Biochemist: The target is acylphosphatase from Niabella: MKTKKIVITGKVQGVFFRKSAKEQADIMGILGTAENQSDGSVLIYAAGDEEPLQRFTDWCRKGPANATVTQVEVTDVPETQEYRWFEILG

The starting nanobody, numbered sequentially along its chain, is: EVQLVESGGGLVQTGDSLRLSCAASGSSGIFYFMAWFRQAPGKQRELVARVSILDITNYADFAKVRFTISRDTAKQTVYLQMSSLRPEDTAVYYCAVNAGGDLYWGQGTQVTVSS

Predicted complex (target, then binder):
């Protein structure tokens, strides 16, 4: 299991990005969190096996139909937390 | 509306095995995942294992070696095979399903492992 920090920039708030990400994560076996940031980006911590996690990351580059993704920054982070599910934070 | 019925809990000895079952009924929707959680007295509910619609499994660290989650899609049933049980596995075990993005919970089945 690996954990990635994913920062998504573009027209990505107010377009159901976090809800769509949760649906994809639930289907792909990805745990973690999604949170809107004050700078307009979406921050996702995603944990899972390598192949599903890559698939989820690739989806983040597209996003839902109403989103316009201009940048996706992906950083591997230490696995320091055991997530119970994929959760949308405030 | 989704209804969940857990079974298979009970009182067992250290080292024993148990198999939990959870049958889901009601909604005709697709289950994105089915899962087992547990809650020991005074602790928060924690993930044990889950299996997604793509058959991708996730296990908590304590469960990786000793527990196996599986599902029977025809019966809409999820199982948890528990082996080498220890007293610290004592908890109420809850079935959970994600139907259409909403999480539904069973009422739980007690597992008690004596030394």
């Amino acid at each position: 299991m690996k954990t990635k920090k994913i920062v998504i920039t573009g027209k990505v708030q107010g377009v159901f990005f976090r809800k769509s990400a949760k649906e994809q994560a639930d289907i792909m076996g990805i745990l973690g969190t999604a949170e809107n940031q004050s700078d307009g980006s979406v921050l996702i911590y995603a944990a899972g096996d390598e192949e599903p996690l890559q698939r989820f990351t690739d989806w983040c580059r597209k996003g839902p139909a109403n989103a316009t993704v201009t940048q996706v920054e992906v950083t591997d982070v230490p696995e320091t937390q055991e997530y119970r599910w994929f959760e949308i934070l405030g | 509306e989704v209804q969940l019925v857990e079974s298979g809990g009970g009182l067992v000895q250290t080292g024993d095995s148990l198999r939990l079952s959870c049958a889901a009924s009601g909604s005709s929707g697709i289950f994105y995942f089915m899962a087992w959680f547990r809650q020991a007295p005074g602790k928060q509910r924690e993930l044990v294992a889950r299996v997604s619609i793509l058959d991708i499994t996730n296990y908590a660290d304590f469960a990786k070696v000793r527990f196996t989650i599986s599902r029977d899609t025809a019966k809409q049933t999820v199982y948890l095979q528990m082996s080498s049980l220890r007293p610290e596995d004592t908890a109420v075990y809850y079935c959970a399903v994600n139907a259409g993005g909403d999480l539904y919970w069973g009422q739980g089945t007690q597992v008690t492992v004596s030394s």

Structural biologist: All structures and binding effects here come from computation, not measurement.

Biochemist: What does S52T/T57I, in the nanobody's CDR2, do?

Structural biologist: It is predicted to be helpful and becomes the incumbent, the design that further changes build on. T52 keeps serine's hydrogen bond to the backbone of target I27 and now also rests against that residue, plausibly through its extra methyl group. Position 57 only grazes target D49 either way, though neither change is tested alone.

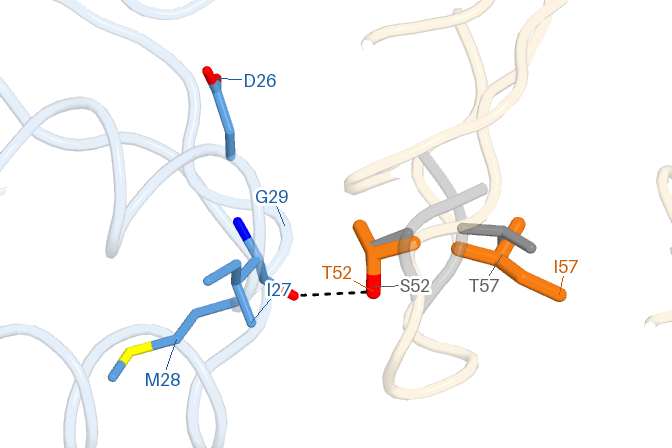
S52T/T57I near target I27 and M28, with old side chains gray, new ones orange and target residues blue. Each close-up shows one of several predicted models, with close polar atoms joined by dashes; only those that persist from model to model count as bonds in the text.

Biochemist: And T52I with L103T in CDR3?

Structural biologist: The calculation strongly disfavors that step, and no reliable binding mode emerges. Isoleucine lacks the hydroxyl that suits the backbone of target I27, while threonine offers target W85 less hydrocarbon than leucine does. Either loss could matter.

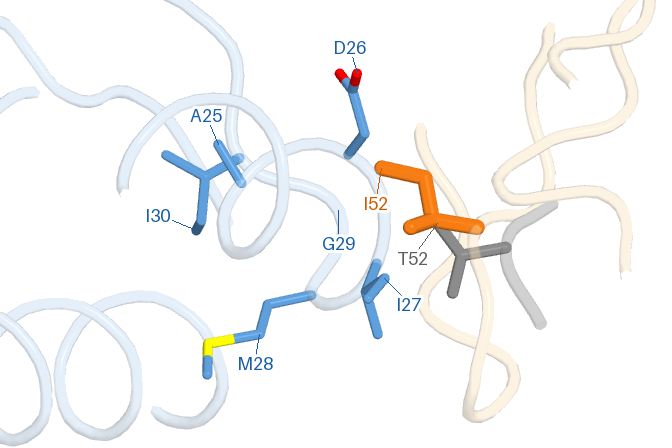
T52I overlaid on the incumbent's pose, near target D26, I27 and M28.

Biochemist: How about I56E/I57N in CDR2?

Structural biologist: It is predicted to diminish binding. E56 still lies against target M28 and P52 and forms a salt bridge with target R55, but it loses target G29 and brings its charge near target D49. Repulsion may offset the new bridge. N57 stays peripheral, and binder Y32 loses contact with target E23.

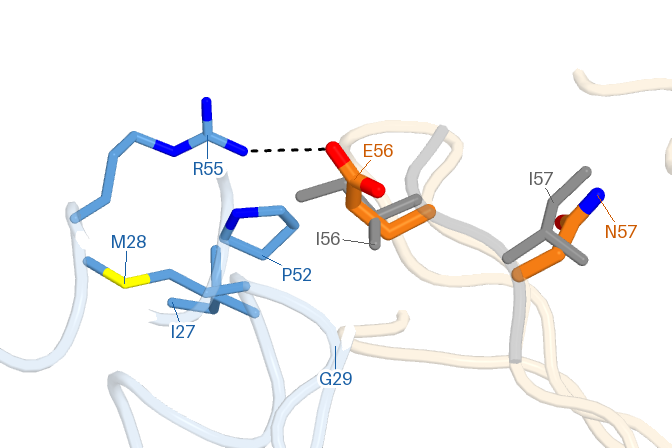
I56E/I57N with target M28, G29, P52 and R55.

Biochemist: What comes of I53F/L103N?

Structural biologist: That pair is predicted to be harmful. In CDR2, I53 sits against target I27, which the larger phenylalanine only brushes. N103 still meets target W85, and binder F33 now does too, but hydrogen bonds from binder R50 to target I30 and from binder D61 to target E82 disappear, which may be the cost.

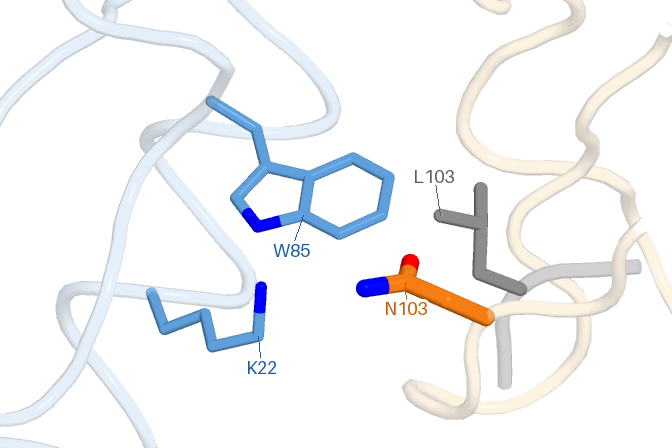
L103N with target K22 and W85.

Biochemist: What about R50N alone, in CDR2?

Structural biologist: It is predicted to boost binding and joins the incumbent. Arginine's salt bridge to target D26 and hydrogen bond to the backbone of target I30 give way to an asparagine that nestles against target G29 and hydrogen-bonds to its backbone. The pose shifts, moving framework F37 from target W85 to R84. The shorter side chain may allow a better overall seating, even though binder R45 and E46 now approach like charges, target R84 and E82 respectively.

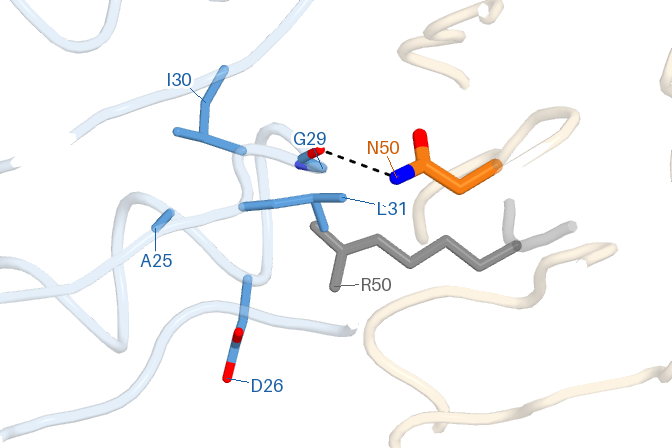
R50N with target D26, G29 and I30.

Biochemist: How does F33R/N58Q fare?

Structural biologist: It is predicted to be very harmful, leaving no trustworthy pose. In the incumbent, CDR1's F33 leans on target D26, while CDR2's N58 hydrogen-bonds to the backbone of target M28, G29 and D49. Glutamine may be too long for that network, and arginine gives up the aromatic face.

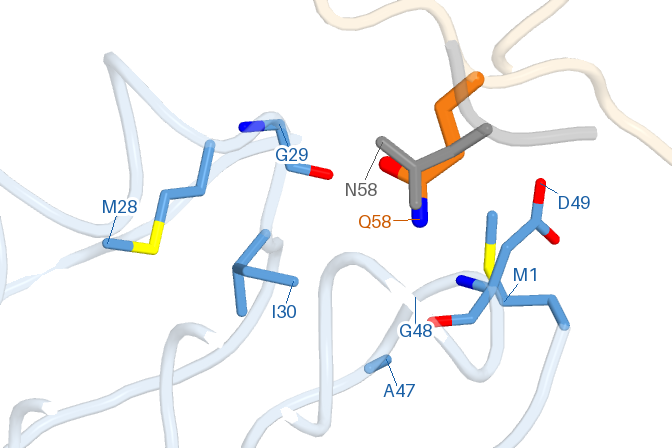
N58Q with target M28, G29 and D49.

Biochemist: And N50Y/L103M?

Structural biologist: The calculation heavily disfavors it and cannot place the nanobody with confidence. Tyrosine may be too bulky where N50 meets target G29, although methionine could also disturb the contact that L103 makes with target R84 and W85.

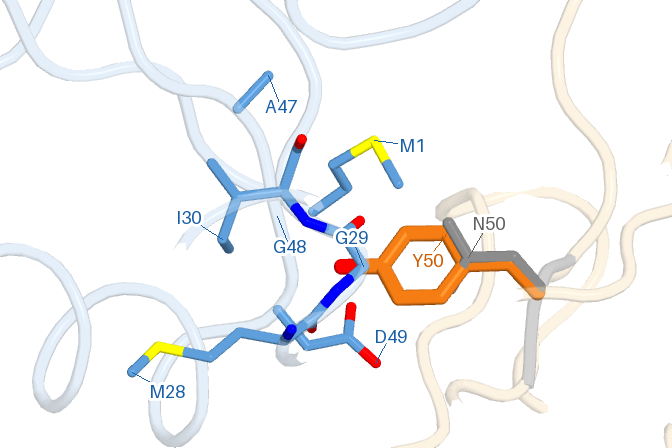
N50Y superimposed on the incumbent's pose, near target M28, G29 and I30.

Biochemist: What happens with N50D/Y59I?

Structural biologist: Predicted binding diminishes sharply, and the pose is uncertain. Aspartate has asparagine's shape but cannot donate a side-chain hydrogen bond, which the backbone of target G29 may require. CDR2's Y59 bonds to target D49 through its own backbone, so that contact says little about isoleucine's effect.

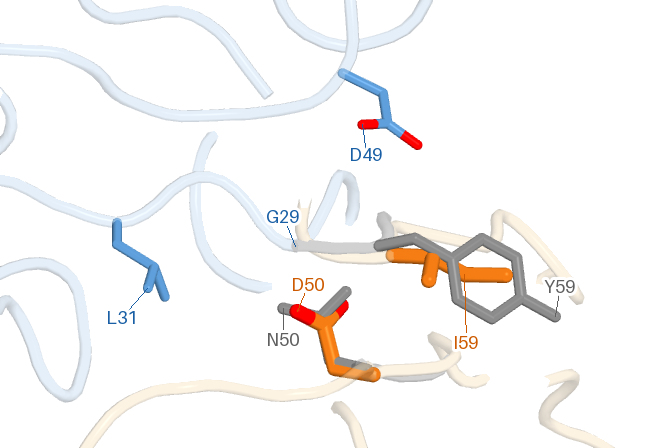
N50D/Y59I laid onto the incumbent's pose, with target G29, L31 and D49.

Biochemist: And N58D/L103P?

Structural biologist: This step is strongly disfavored by the calculation, with no dependable complex. Aspartate would put a negative charge beside target D49 and remove the amide's donor group. Proline could distort CDR3 where leucine covers target R84 and W85.

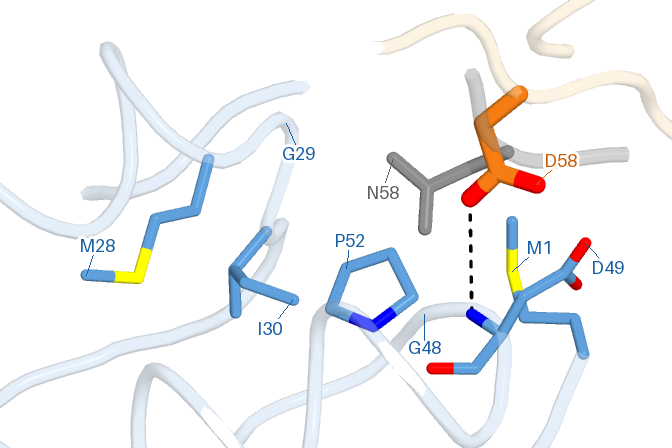
N58D with target M28, G29, D49 and P52.

Biochemist: What does L54W do by itself?

Structural biologist: It is predicted to be severely harmful. L54 in CDR2 makes a hydrophobic contact with target I27, and with tryptophan no convincing pose remains. The indole is presumably too large for that spot.

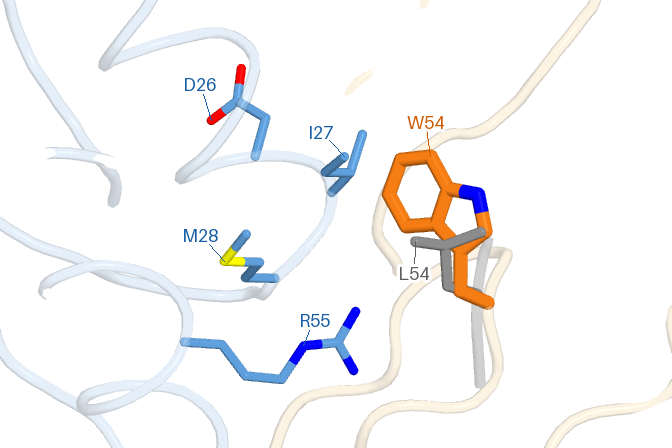
L54W overlaid on the incumbent's pose, near target I27, M28 and R55.

Biochemist: What about the tyrosine pair N50Y/N58Y?

Structural biologist: It is predicted to diminish binding greatly, and the placement becomes unreliable. Both asparagines hydrogen-bond to the target backbone around G29, and large rings probably cannot reproduce that close polar fit.

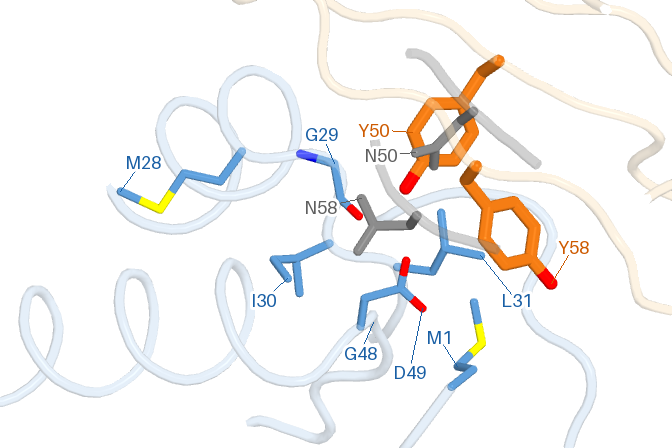
N50Y/N58Y with target M28, G29 and D49.

Biochemist: And I56L/N58Y?

Structural biologist: The calculation strongly disfavors it, again without a credible pose. Leucine preserves the hydrophobic character facing target M28 and P52, so losing N58's hydrogen bonds seems the likelier cause, though this step cannot separate the changes.

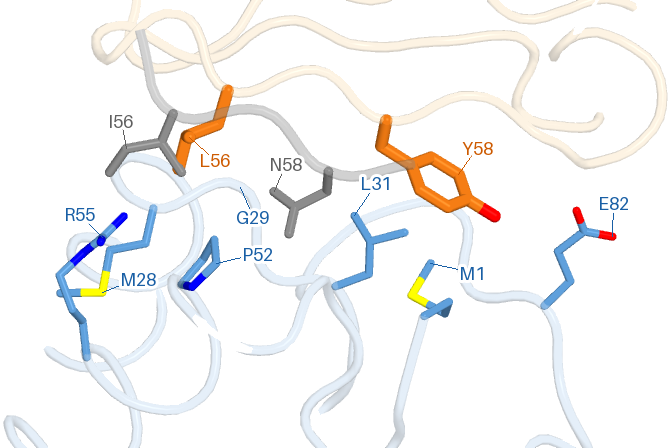
I56L/N58Y with target M28, G29, P52 and R55.

Biochemist: How does N50L compare with the incumbent?

Structural biologist: It is predicted to be harmful. Leucine is close to asparagine in size and still touches target G29, but cannot hydrogen-bond to it. Binder N58 also loses its bond to target M28, although binder N98 gains contact with target D26. This single change suggests that position 50 needs polarity as well as fit.

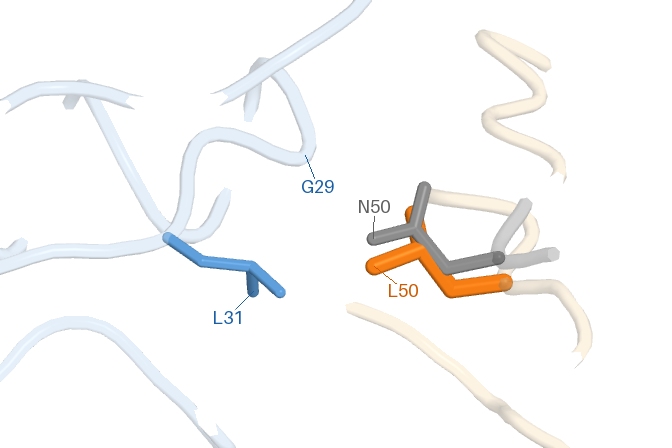
N50L with target G29 and L31.

Biochemist: And N50Q/N58Y?

Structural biologist: That is predicted to be very harmful. Q50 only skims target G29 and L31, and Y58 trades the backbone hydrogen bonds for contact with target M1. Framework F37 and W105 regain target W85, which apparently does not make up for the lost polar anchors.

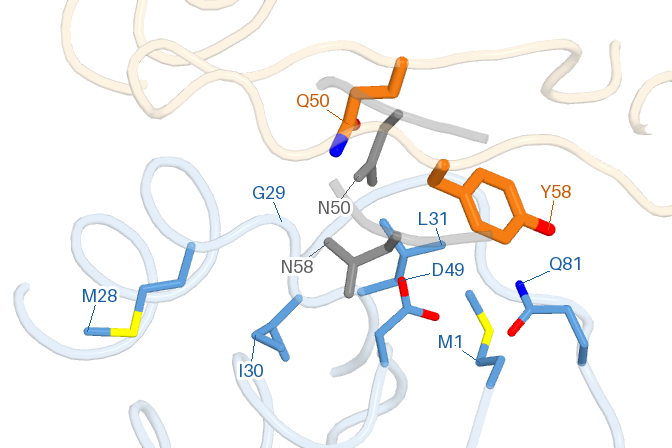
N50Q/N58Y with target M1, G29, L31 and D49.

Biochemist: What of L54F/L103V?

Structural biologist: It is predicted to diminish binding markedly. F54 still meets target I27, but binder Y32 no longer does, and the shorter V103 keeps target W85 while losing R84. Both substitutes are hydrophobic, so shape and reach probably matter at one or both sites.

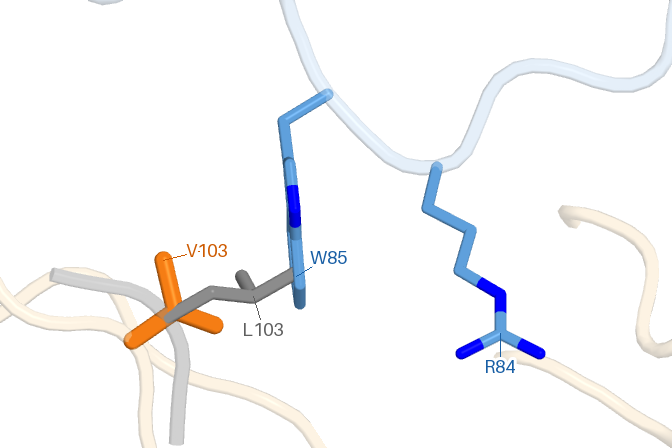
L103V with target R84 and W85.

Biochemist: What does F33R/G101F give?

Structural biologist: The calculation heavily disfavors it and settles on no clear pose. Arginine might be expected to pair with target D26, but it removes the ring lying there. G101 in CDR3 is at the fringe of target K22 and W85, and phenylalanine could crowd or stiffen that loop.

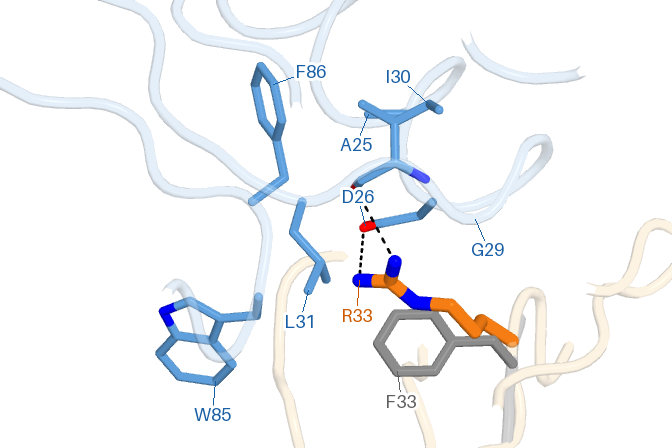
F33R with target D26, L31 and W85.

Biochemist: And Y32S/G101H?

Structural biologist: It is predicted to be highly harmful, with the complex left undefined. Serine removes the CDR1 ring that covers target D26 and I27, while histidine replaces a glycine whose flexibility CDR3 may need. Their shares cannot be told apart.

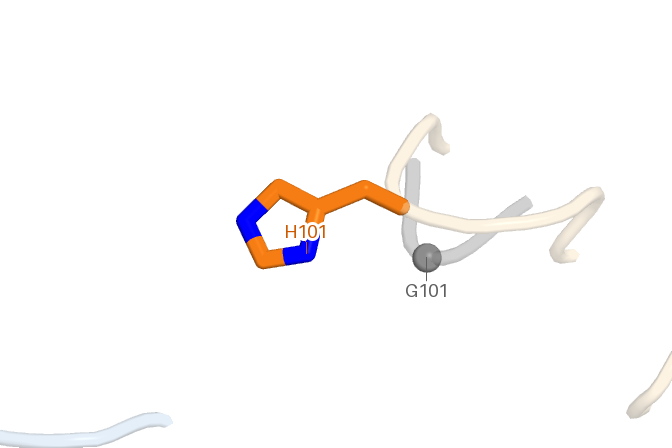
G101H superimposed on the incumbent's pose, with no target residue near enough to draw.

Biochemist: How about F33M/I56V?

Structural biologist: Predicted binding diminishes steeply, and no pose is reliable. Methionine lacks the flat face that F33 presents to target D26, and valine has less reach toward target M28 and P52. The pair may simply supply too little packing surface.

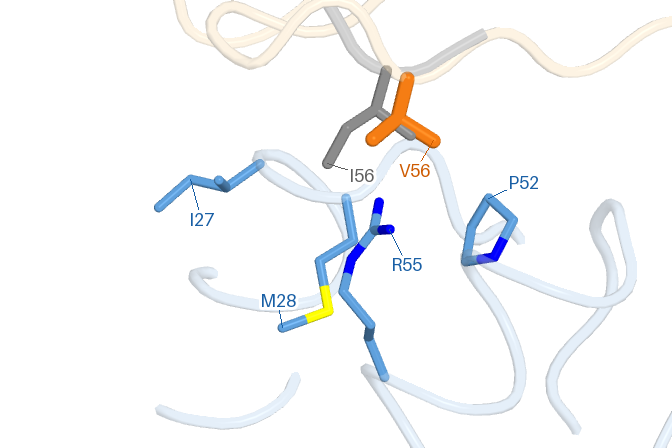
I56V with target M28, P52 and R55.

Biochemist: And F33W/I56L?

Structural biologist: It is favored by the calculation and becomes the incumbent. W33 keeps target D26 and extends to target W85, while L56 holds target M28 and exchanges P52 for R55. Framework E46 also gains contact with target E82. The larger ring plausibly links the target's helix and loop, but either change could supply the gain.

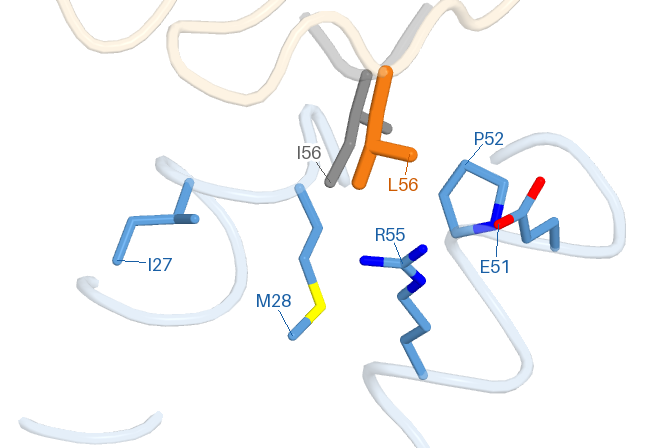
I56L with target M28, P52 and R55.

Biochemist: Which design comes out best overall?

Structural biologist: The one carrying F33W/R50N/S52T/I56L/T57I, which the calculation favors far above the start and models with a confident interface: EVQLVESGGGLVQTGDSLRLSCAASGSSGIFYWMAWFRQAPGKQRELVANVTILDLINYADFAKVRFTISRDTAKQTVYLQMSSLRPEDTAVYYCAVNAGGDLYWGQGTQVTVSS

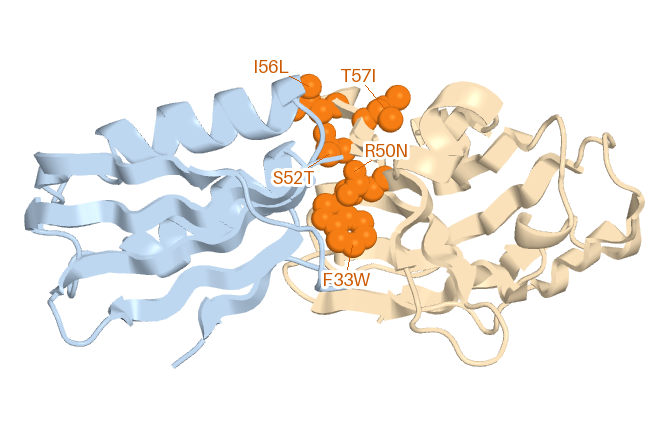
The final complex, with the target pale blue, the nanobody pale orange and side chains that differ from the start as orange spheres.

Biochemist: So what does this target want from a binder?

Structural biologist: The predictions favor short polar side chains against its exposed backbone: binder N50 at target G29, binder N58 at target M28, G29 and D49, and binder T52 at target I27. Position 50 has the cleanest evidence, since asparagine outdoes both arginine and leucine in single changes.

Around those bonds, they favor well-fitted nonpolar surface. That means aromatic Y32 and W33 over target D26, with W33 reaching target W85, and leucines at binder positions 54, 56 and 103, facing target I27, M28 and the R84 and W85 pair respectively.

They disfavor large rings at binder positions 50, 54 and 58, acidic side chains near target G29 and D49, loss of the CDR1 rings, and replacement of binder G101 or L103. Most of those warnings rest on paired changes, so they apply more firmly to the combinations than to any one residue.